Interviewer: The target is a DUF302 domain-containing protein from Actinomycetes: MDFTLEATVAEPYEQTLARVRAGLADAGFGVLTEIDLSATLRAKLGVETPPQVILGACRPQLAHRAVQADPRVAALLPCNVVVRSAGESATAVTVMDPDVLTSLSDRPGLSEVVADARTRLTGLLADLTEAEAGHAPRS

The starting minibinder is: GAYEQVDALAEFLRENGVDEATIDRVYSDLEFLIELAEEDFSEEEVEEVIGMFVPIVARTELILFALQQ

This is the structural model for those sequences.
Amino acid sequence: MDFTLEATVAEPYEQTLARVRAGLADAGFGVLTEIDLSATLRAKLGVETPPQVILGACRPQLAHRAVQADPRVAALLPCNVVVRSAGESATAVTVMDPDVLTSLSDRPGLSEVVADARTRLTGLLADLTEAEAGHAPRS
Amino acid sequence: GAYEQVDALAEFLRENGVDEATIDRVYSDLEFLIELAEEDFSEEEVEEVIGMFVPIVARTELILFALQQ
């Protein structure tokens, strides 16, 4: 069972991260939490890893309705968006697939919230890969 | 209201030693979330959803602060 939505973007990490932040805002999500995982691992364990951040994204309207439909959903929020360097010119973006919530709960009203979130997040991921293709001059 | 909760969170983080730059970022992020919620929600609904968000933020920032010690 696949529990994530993914895109690999042919851009460096920092450029992709900036576009993810802008894309989340455009999709109506704010960032609730942010964990710089690579910095944390370095500080805690002395381990060097490629740049990686976990953004906890929420759209308040959808988050509120999901918890109203099933209060247990609060344990699964926020929706994590992971941005990870995959090389000097490649970045992986991974988002929890909101359909995981409907696989765990059958409460009325949850499926509509999940579908809305999923549409917004798949649109964001699609925009990341399309915009890079149309933006870079070849030379 | 919602902004009073964000103010209280900022003071709580400050009292626990979190740096001002982090507190400013948290405040700005929550302000944006309030603005998003206000597009569709009553004042009471905004207060409810921000009330759900505040503990998540407090826990995350205190854990991150502790790891820097």

Every structure and binding effect discussed here is computed rather than measured.

What does E45S+V57I do in the first round?

Designer: It is predicted to bind far more weakly, so the starting design remains the template. The binder's Val57, in helix 3, rests against target Leu32, while Glu45 has no lasting contact. The variant has no reliable placement on the target. Isoleucine might crowd Leu32, but the two substitutions cannot be judged separately.

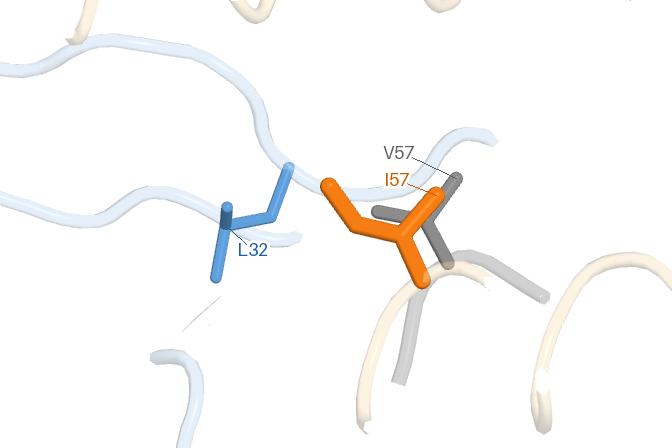
V57I beside target Leu32, with the old side chain gray, the new one orange and target residues blue. Throughout, dashed lines are the polar contacts of just the one model drawn; the text counts only contacts that most of the models share.

Interviewer: What about F41L, in the binder's loop between helices 2 and 3?

Designer: This is predicted to strengthen binding, and it becomes the template. Phe41 lies against target Pro60, Gln61 and His64; leucine keeps only the latter two. The binder's Glu45 now reaches His64, while its Met52 leaves target Ala63. A smaller hydrophobic side chain may let the loop settle more comfortably against that target helix.

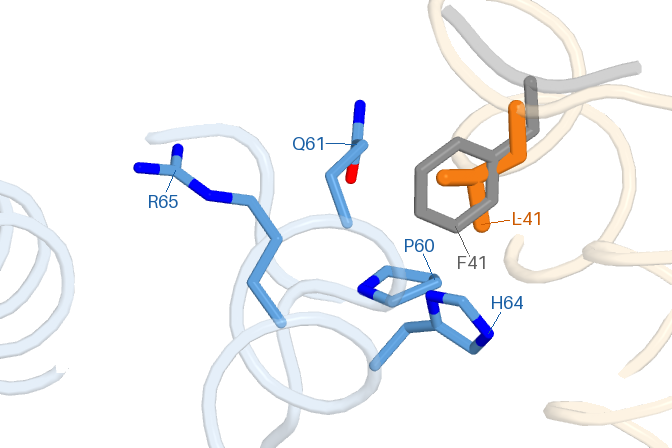
F41L with target Pro60, Gln61, His64 and Arg65.

Interviewer: How does L41M+V49A+I56F compare with that?

Designer: The calculation disfavors it. Met41 regains target Pro60, but shortening Val49 to alanine gives up Pro60 and leaves only His64. Phe56 extends from target Leu32 to Thr33 and Pro78. Perhaps the added bulk cannot make up for the missing valine, though no substitution is isolated.

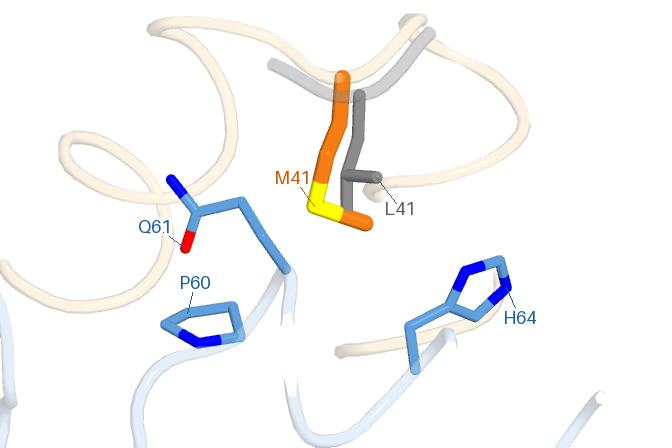
L41M with target Pro60, Gln61 and His64.

Interviewer: And D40E, in helix 2?

Designer: It is predicted to be tolerated, with no real gain, so Asp40 stays. Aspartate forms a salt bridge with target Arg59 and a hydrogen bond to Gln61. The longer glutamate keeps the bridge and still touches Gln61, but drops the hydrogen bond. That suggests the charge matters more.

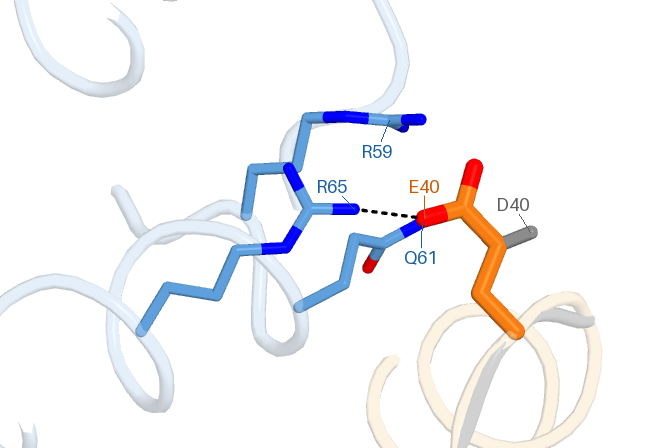
D40E with target Arg59, Gln61 and Arg65.

Interviewer: What happens with I56Y+T60H+L67Y, all in helix 3?

Designer: That set is expected to reduce affinity. Tyr56 trades target Leu32 for Thr33 and Pro78. His60 keeps threonine's contacts with target Thr33 and Ile35 and adds a hydrogen bond to the Glu34 backbone, while Tyr67 meets target Lys44 as leucine does. The binder's Phe53 loses target Pro60, so the larger rings may be displacing the helix.

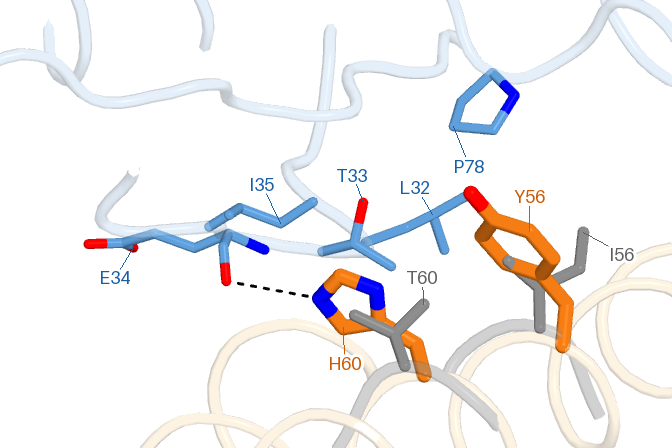
T60H and I56Y with target Leu32, Thr33, Glu34, Ile35 and Pro78.

Interviewer: Where does L30R+L67F lead?

Designer: To much weaker predicted binding. Leu30 only grazes target Leu32, whereas arginine lies against it and hydrogen bonds to the backbone of Val31 and Leu32. Phe67 adds target Thr40 but loses the backbone hydrogen bond with Lys44. Elsewhere, the binder's Asp40, Phe53 and Ile56 part from target Arg59, Pro60 and Leu32, respectively. The new bonds seem to cost established contacts.

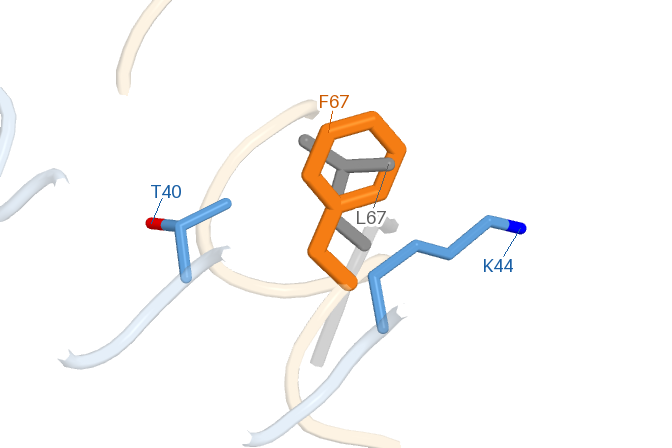
L67F with target Thr40 and Lys44.

Interviewer: What is the prediction for L33K+F53L+I56Q?

Designer: It is strongly disfavored, and no dependable complex emerges. In the template, all three binder residues touch target Leu32; Leu33 also covers Gly30 and Pro60, and Phe53 covers Cys58 and Pro60. Adding a charge, removing a ring and introducing an amide together probably leaves this largely nonpolar patch poorly matched.

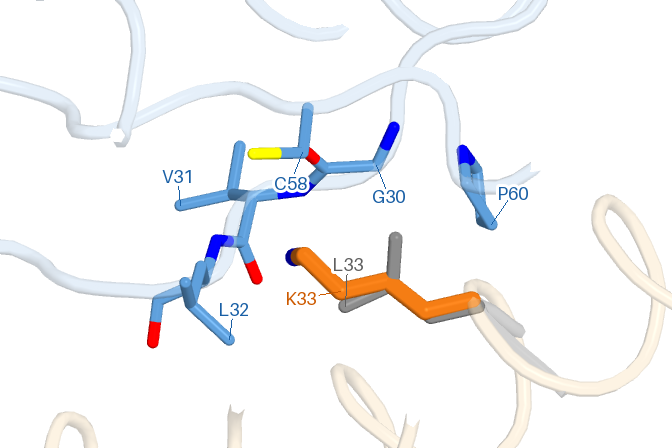
L33K, laid onto the earlier design's pose, with target Gly30, Val31, Leu32, Cys58 and Pro60.

Interviewer: And L33Y+A37I?

Designer: The pair is predicted to be very damaging, again without a trustworthy placement. The binder's Leu33 and Ala37 sit a helical turn apart, both against target Pro60. Enlarging both may leave too little room for that rigid ring.

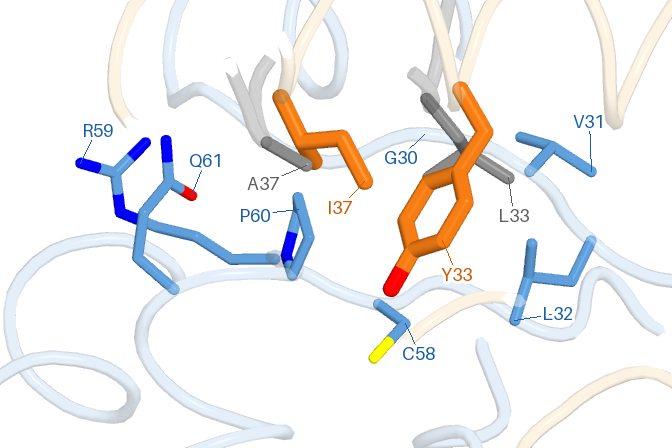
L33Y and A37I with target Gly30, Leu32, Cys58, Pro60 and Gln61.

Interviewer: What does F32Y do?

Designer: Predicted binding is essentially unchanged, and the template keeps Phe32. This helix 2 residue covers target Ala25 and Gly30; tyrosine retains only Gly30. Either ring can apparently lie over the glycine, and the hydroxyl finds no partner on the target.

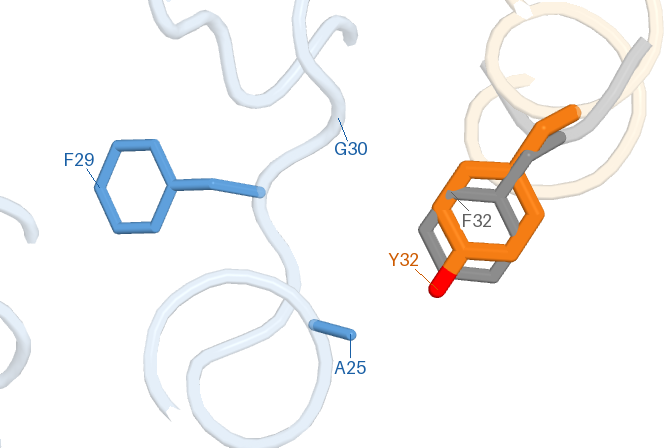
F32Y with target Ala25, Phe29 and Gly30.

Interviewer: How about L64I?

Designer: The calculation is indifferent to it, so it is not carried forward. Leu64, late in helix 3, meets Ile35 on a target strand, while isoleucine merely brushes Glu34 and Ile35. Close packing here seems dispensable.

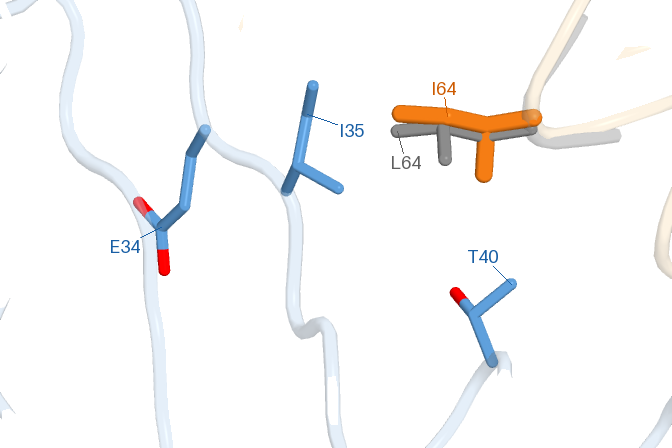
L64I with target Glu34, Ile35 and Thr40.

Interviewer: What comes of A37S+E45Q?

Designer: This variant is predicted to bind more weakly. Ser37 still touches target Pro60 and Gln45 still touches His64, but the binder's Leu41 loses Gln61. A hydroxyl may suit the proline less well than a methyl alone, or the glutamate's charge may matter. The contacts do not settle it.

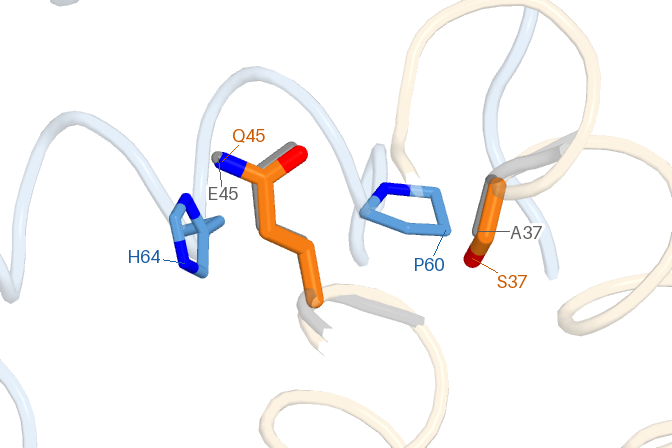
E45Q and A37S with target Pro60 and His64.

Interviewer: And D29F, in helix 2?

Designer: It is predicted to weaken binding. Asp29 scarcely reaches target Val31, whereas phenylalanine rests on it, so the contacts do not explain the result. Possibly a large hydrophobic ring stays too exposed at this position.

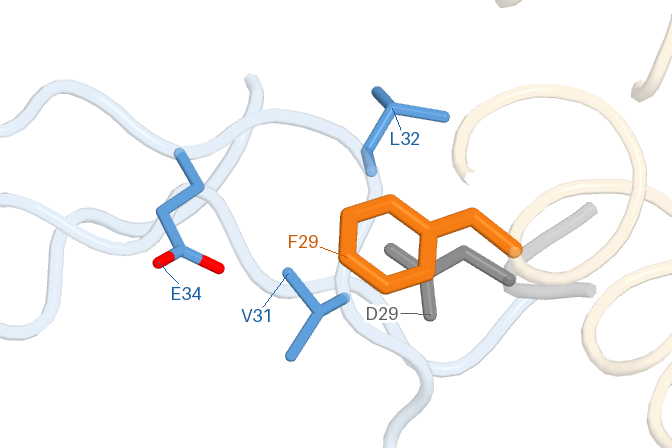
D29F with target Val31, Leu32 and Glu34.

Interviewer: How does L33E+V49H+L67W fare?

Designer: Affinity is expected to fall. Glu33 swaps target Gly30 for Cys58, bringing a charge beside Leu32 and Pro60. His49 keeps target Pro60 but loses His64, and Trp67 gains Thr40 while losing the backbone bond with Lys44. The binder's Phe53 picks up target Leu77 and Pro78, but the Asp40 salt bridge and Glu48's hydrogen bond to target His64 disappear. Those polar losses may outweigh the extra packing.

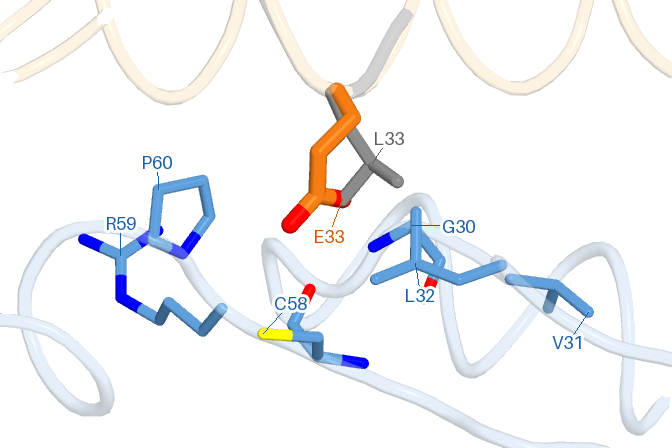
L33E with target Gly30, Val31, Leu32, Cys58, Arg59 and Pro60.

Interviewer: What about L33N+F65H?

Designer: The pair is predicted to bind more tightly and becomes the template. Asn33 keeps target Gly30 and Pro60, gives up Leu32, and hydrogen bonds to the Val31 backbone. The binder's Ile56 also leaves Leu32. A short, neutral amide plausibly suits the exposed backbone of this strand. Binder position 65 has no persistent target contact before or after, but it could act through the fold, so asparagine cannot take sole credit.

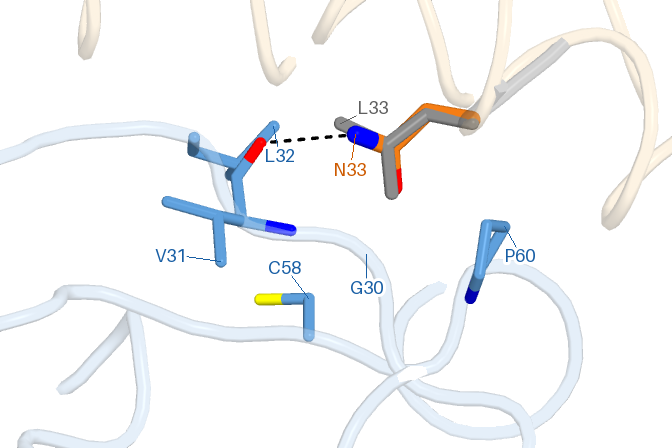
L33N with target Gly30, Val31, Leu32, Cys58 and Pro60.

Interviewer: On that template, what does E48R+I56V do?

Designer: It is expected to reduce affinity sharply. Arg48 hardly meets target His64, losing glutamate's hydrogen bond. Ile56 rests on target Pro78 in this template, and the shorter valine only skims it and Thr33. The binder's Met52 and Phe53 also lose target Leu77 and Pro60, and Leu67 loses its backbone bond with Lys44, suggesting that helix 3 loosens along its length.

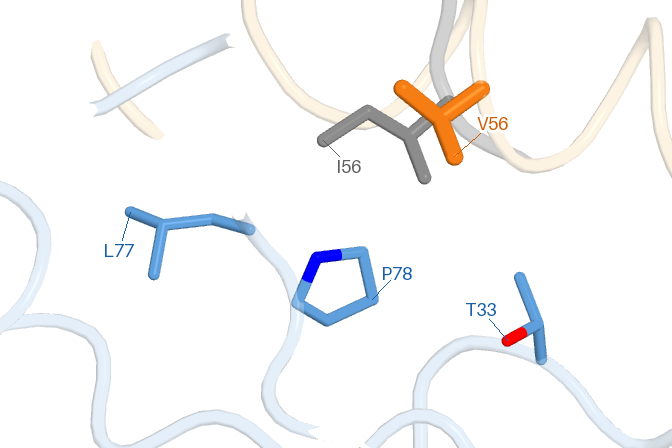
I56V with target Thr33, Leu77 and Pro78.

Interviewer: And V49K+T60E?

Designer: The calculation heavily disfavors it and yields no convincing arrangement. The binder's Val49 sits against target Pro60 and His64, and its Thr60 against Thr33 and Ile35. Both short residues become long, charged ones, which may be costly to bury, though either could be responsible.

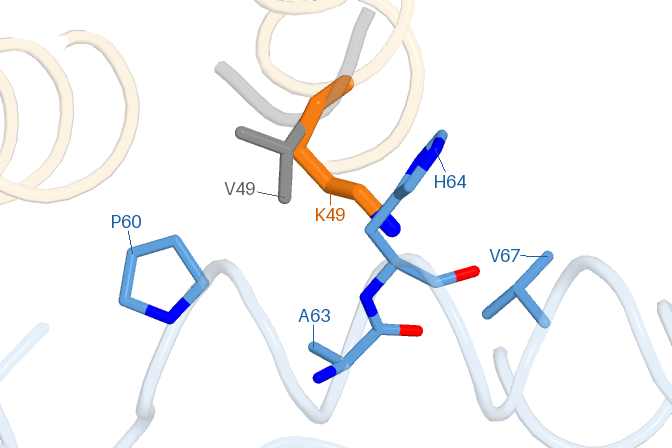
V49K with target Pro60, Ala63, His64 and Val67.

Interviewer: What happens with A37V by itself?

Designer: Binding is predicted to be far weaker. Alanine touches target Pro60, and valine reaches Gln61 as well, but the binder's Asp40 loses its bridge to Arg59 and Leu41 loses Gln61. The branched side chain probably props the end of helix 2 away from the target. That would also fit the earlier variant containing Ile37.

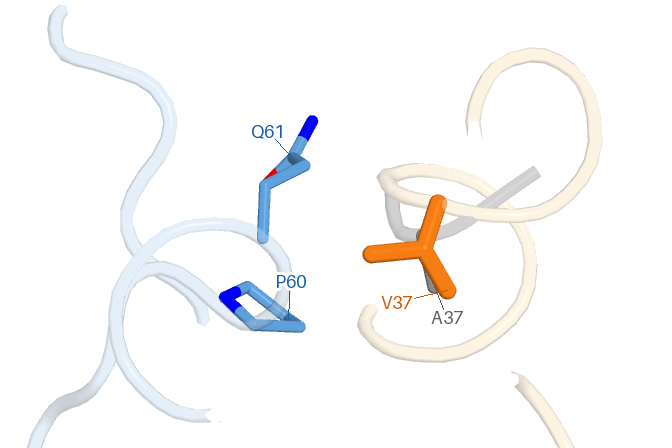
A37V with target Pro60 and Gln61.

Interviewer: How does L36F+D40G+M52R come out?

Designer: It is predicted to be severely damaging. Leu36 lies on target Gly28, Phe29 and Pro60, with a backbone hydrogen bond involving Gln61. Phenylalanine spreads to Ala25 and Gly30 but loses that bond. Gly40 has no side chain to engage target Arg59 or Gln61, and Arg52 keeps only Val67 of methionine's nonpolar partners, losing Ala63 and Leu77. Any of these losses could contribute.

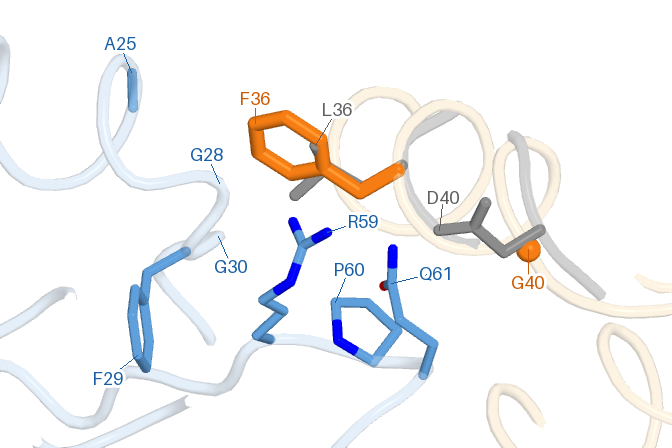
L36F and D40G with target Ala25, Gly28, Phe29, Gly30, Arg59, Pro60 and Gln61.

Interviewer: And D29N+E47D+L64V?

Designer: This set is expected to enhance affinity, and it becomes the template. Asn29 settles against target Val31, which aspartate only grazes. Val64 keeps leucine's contact with target Ile35, and binder position 47 has no steady target contact either way. The binder's Leu67 gains target Thr40 but loses its backbone bond with Lys44. A neutral residue that stays small and polar may suit the spot beside Val31, although the substitutions are not separated.

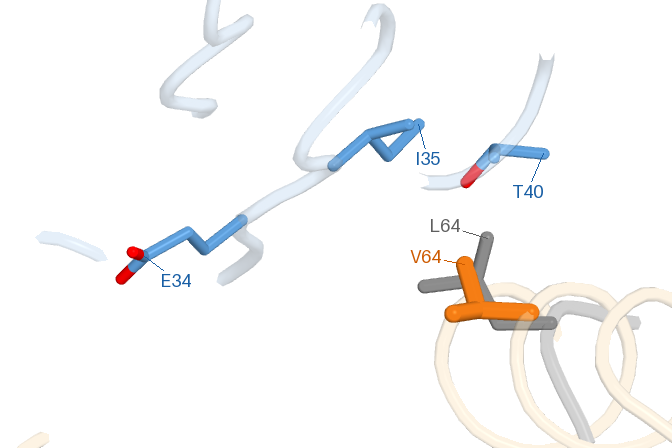
L64V with target Glu34, Ile35 and Thr40.

Interviewer: Which design comes out best overall?

Designer: That one, carrying D29N+L33N+F41L+E47D+L64V+F65H. It is predicted to bind far more tightly than the starting design, with a confidently modelled interface.

Its sequence is: GAYEQVDALAEFLRENGVDEATIDRVYSNLEFNIELAEEDLSEEEVDEVIGMFVPIVARTELIVHALQQ

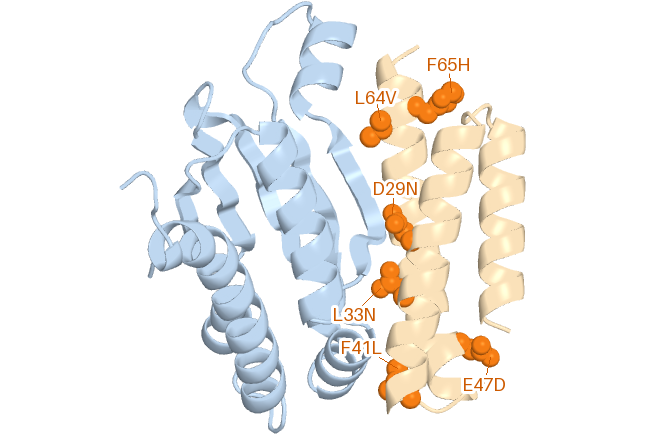
The whole final complex, with the target pale blue, the binder pale orange and side chains that differ from the start as orange spheres.

Interviewer: What does this target want from a binder?

Designer: The predictions favor a close, mostly hydrophobic fit around target Pro60 and Leu32, supplied by the binder's Leu36, Ala37, Val49, Phe53 and Val57. Position 37 does best as alanine, and position 41 prefers leucine to phenylalanine. Along helix 3, Met52 covers target Val67 and Leu77, Ile56 covers Pro78, and Thr60, an aliphatic residue at 64 and Leu67 continue across Thr33, Ile35, Thr40 and Lys44. Either phenylalanine or tyrosine serves at binder position 32, over target Gly30.

Among polar contacts, the predictions favor an acid at binder position 40 for target Arg59, Glu48 for His64, and asparagines at 29 and 33 beside Val31, although support for the last three comes from combined substitutions.

They argue against branching at binder position 37 and a phenylalanine at 29. Less directly, they discourage charges at 33, 49, 52 and 60 and aromatic rings at 56 and 67. Extra contacts are not enough, and every variant that breaks the salt bridge to target Arg59 is predicted to bind more weakly.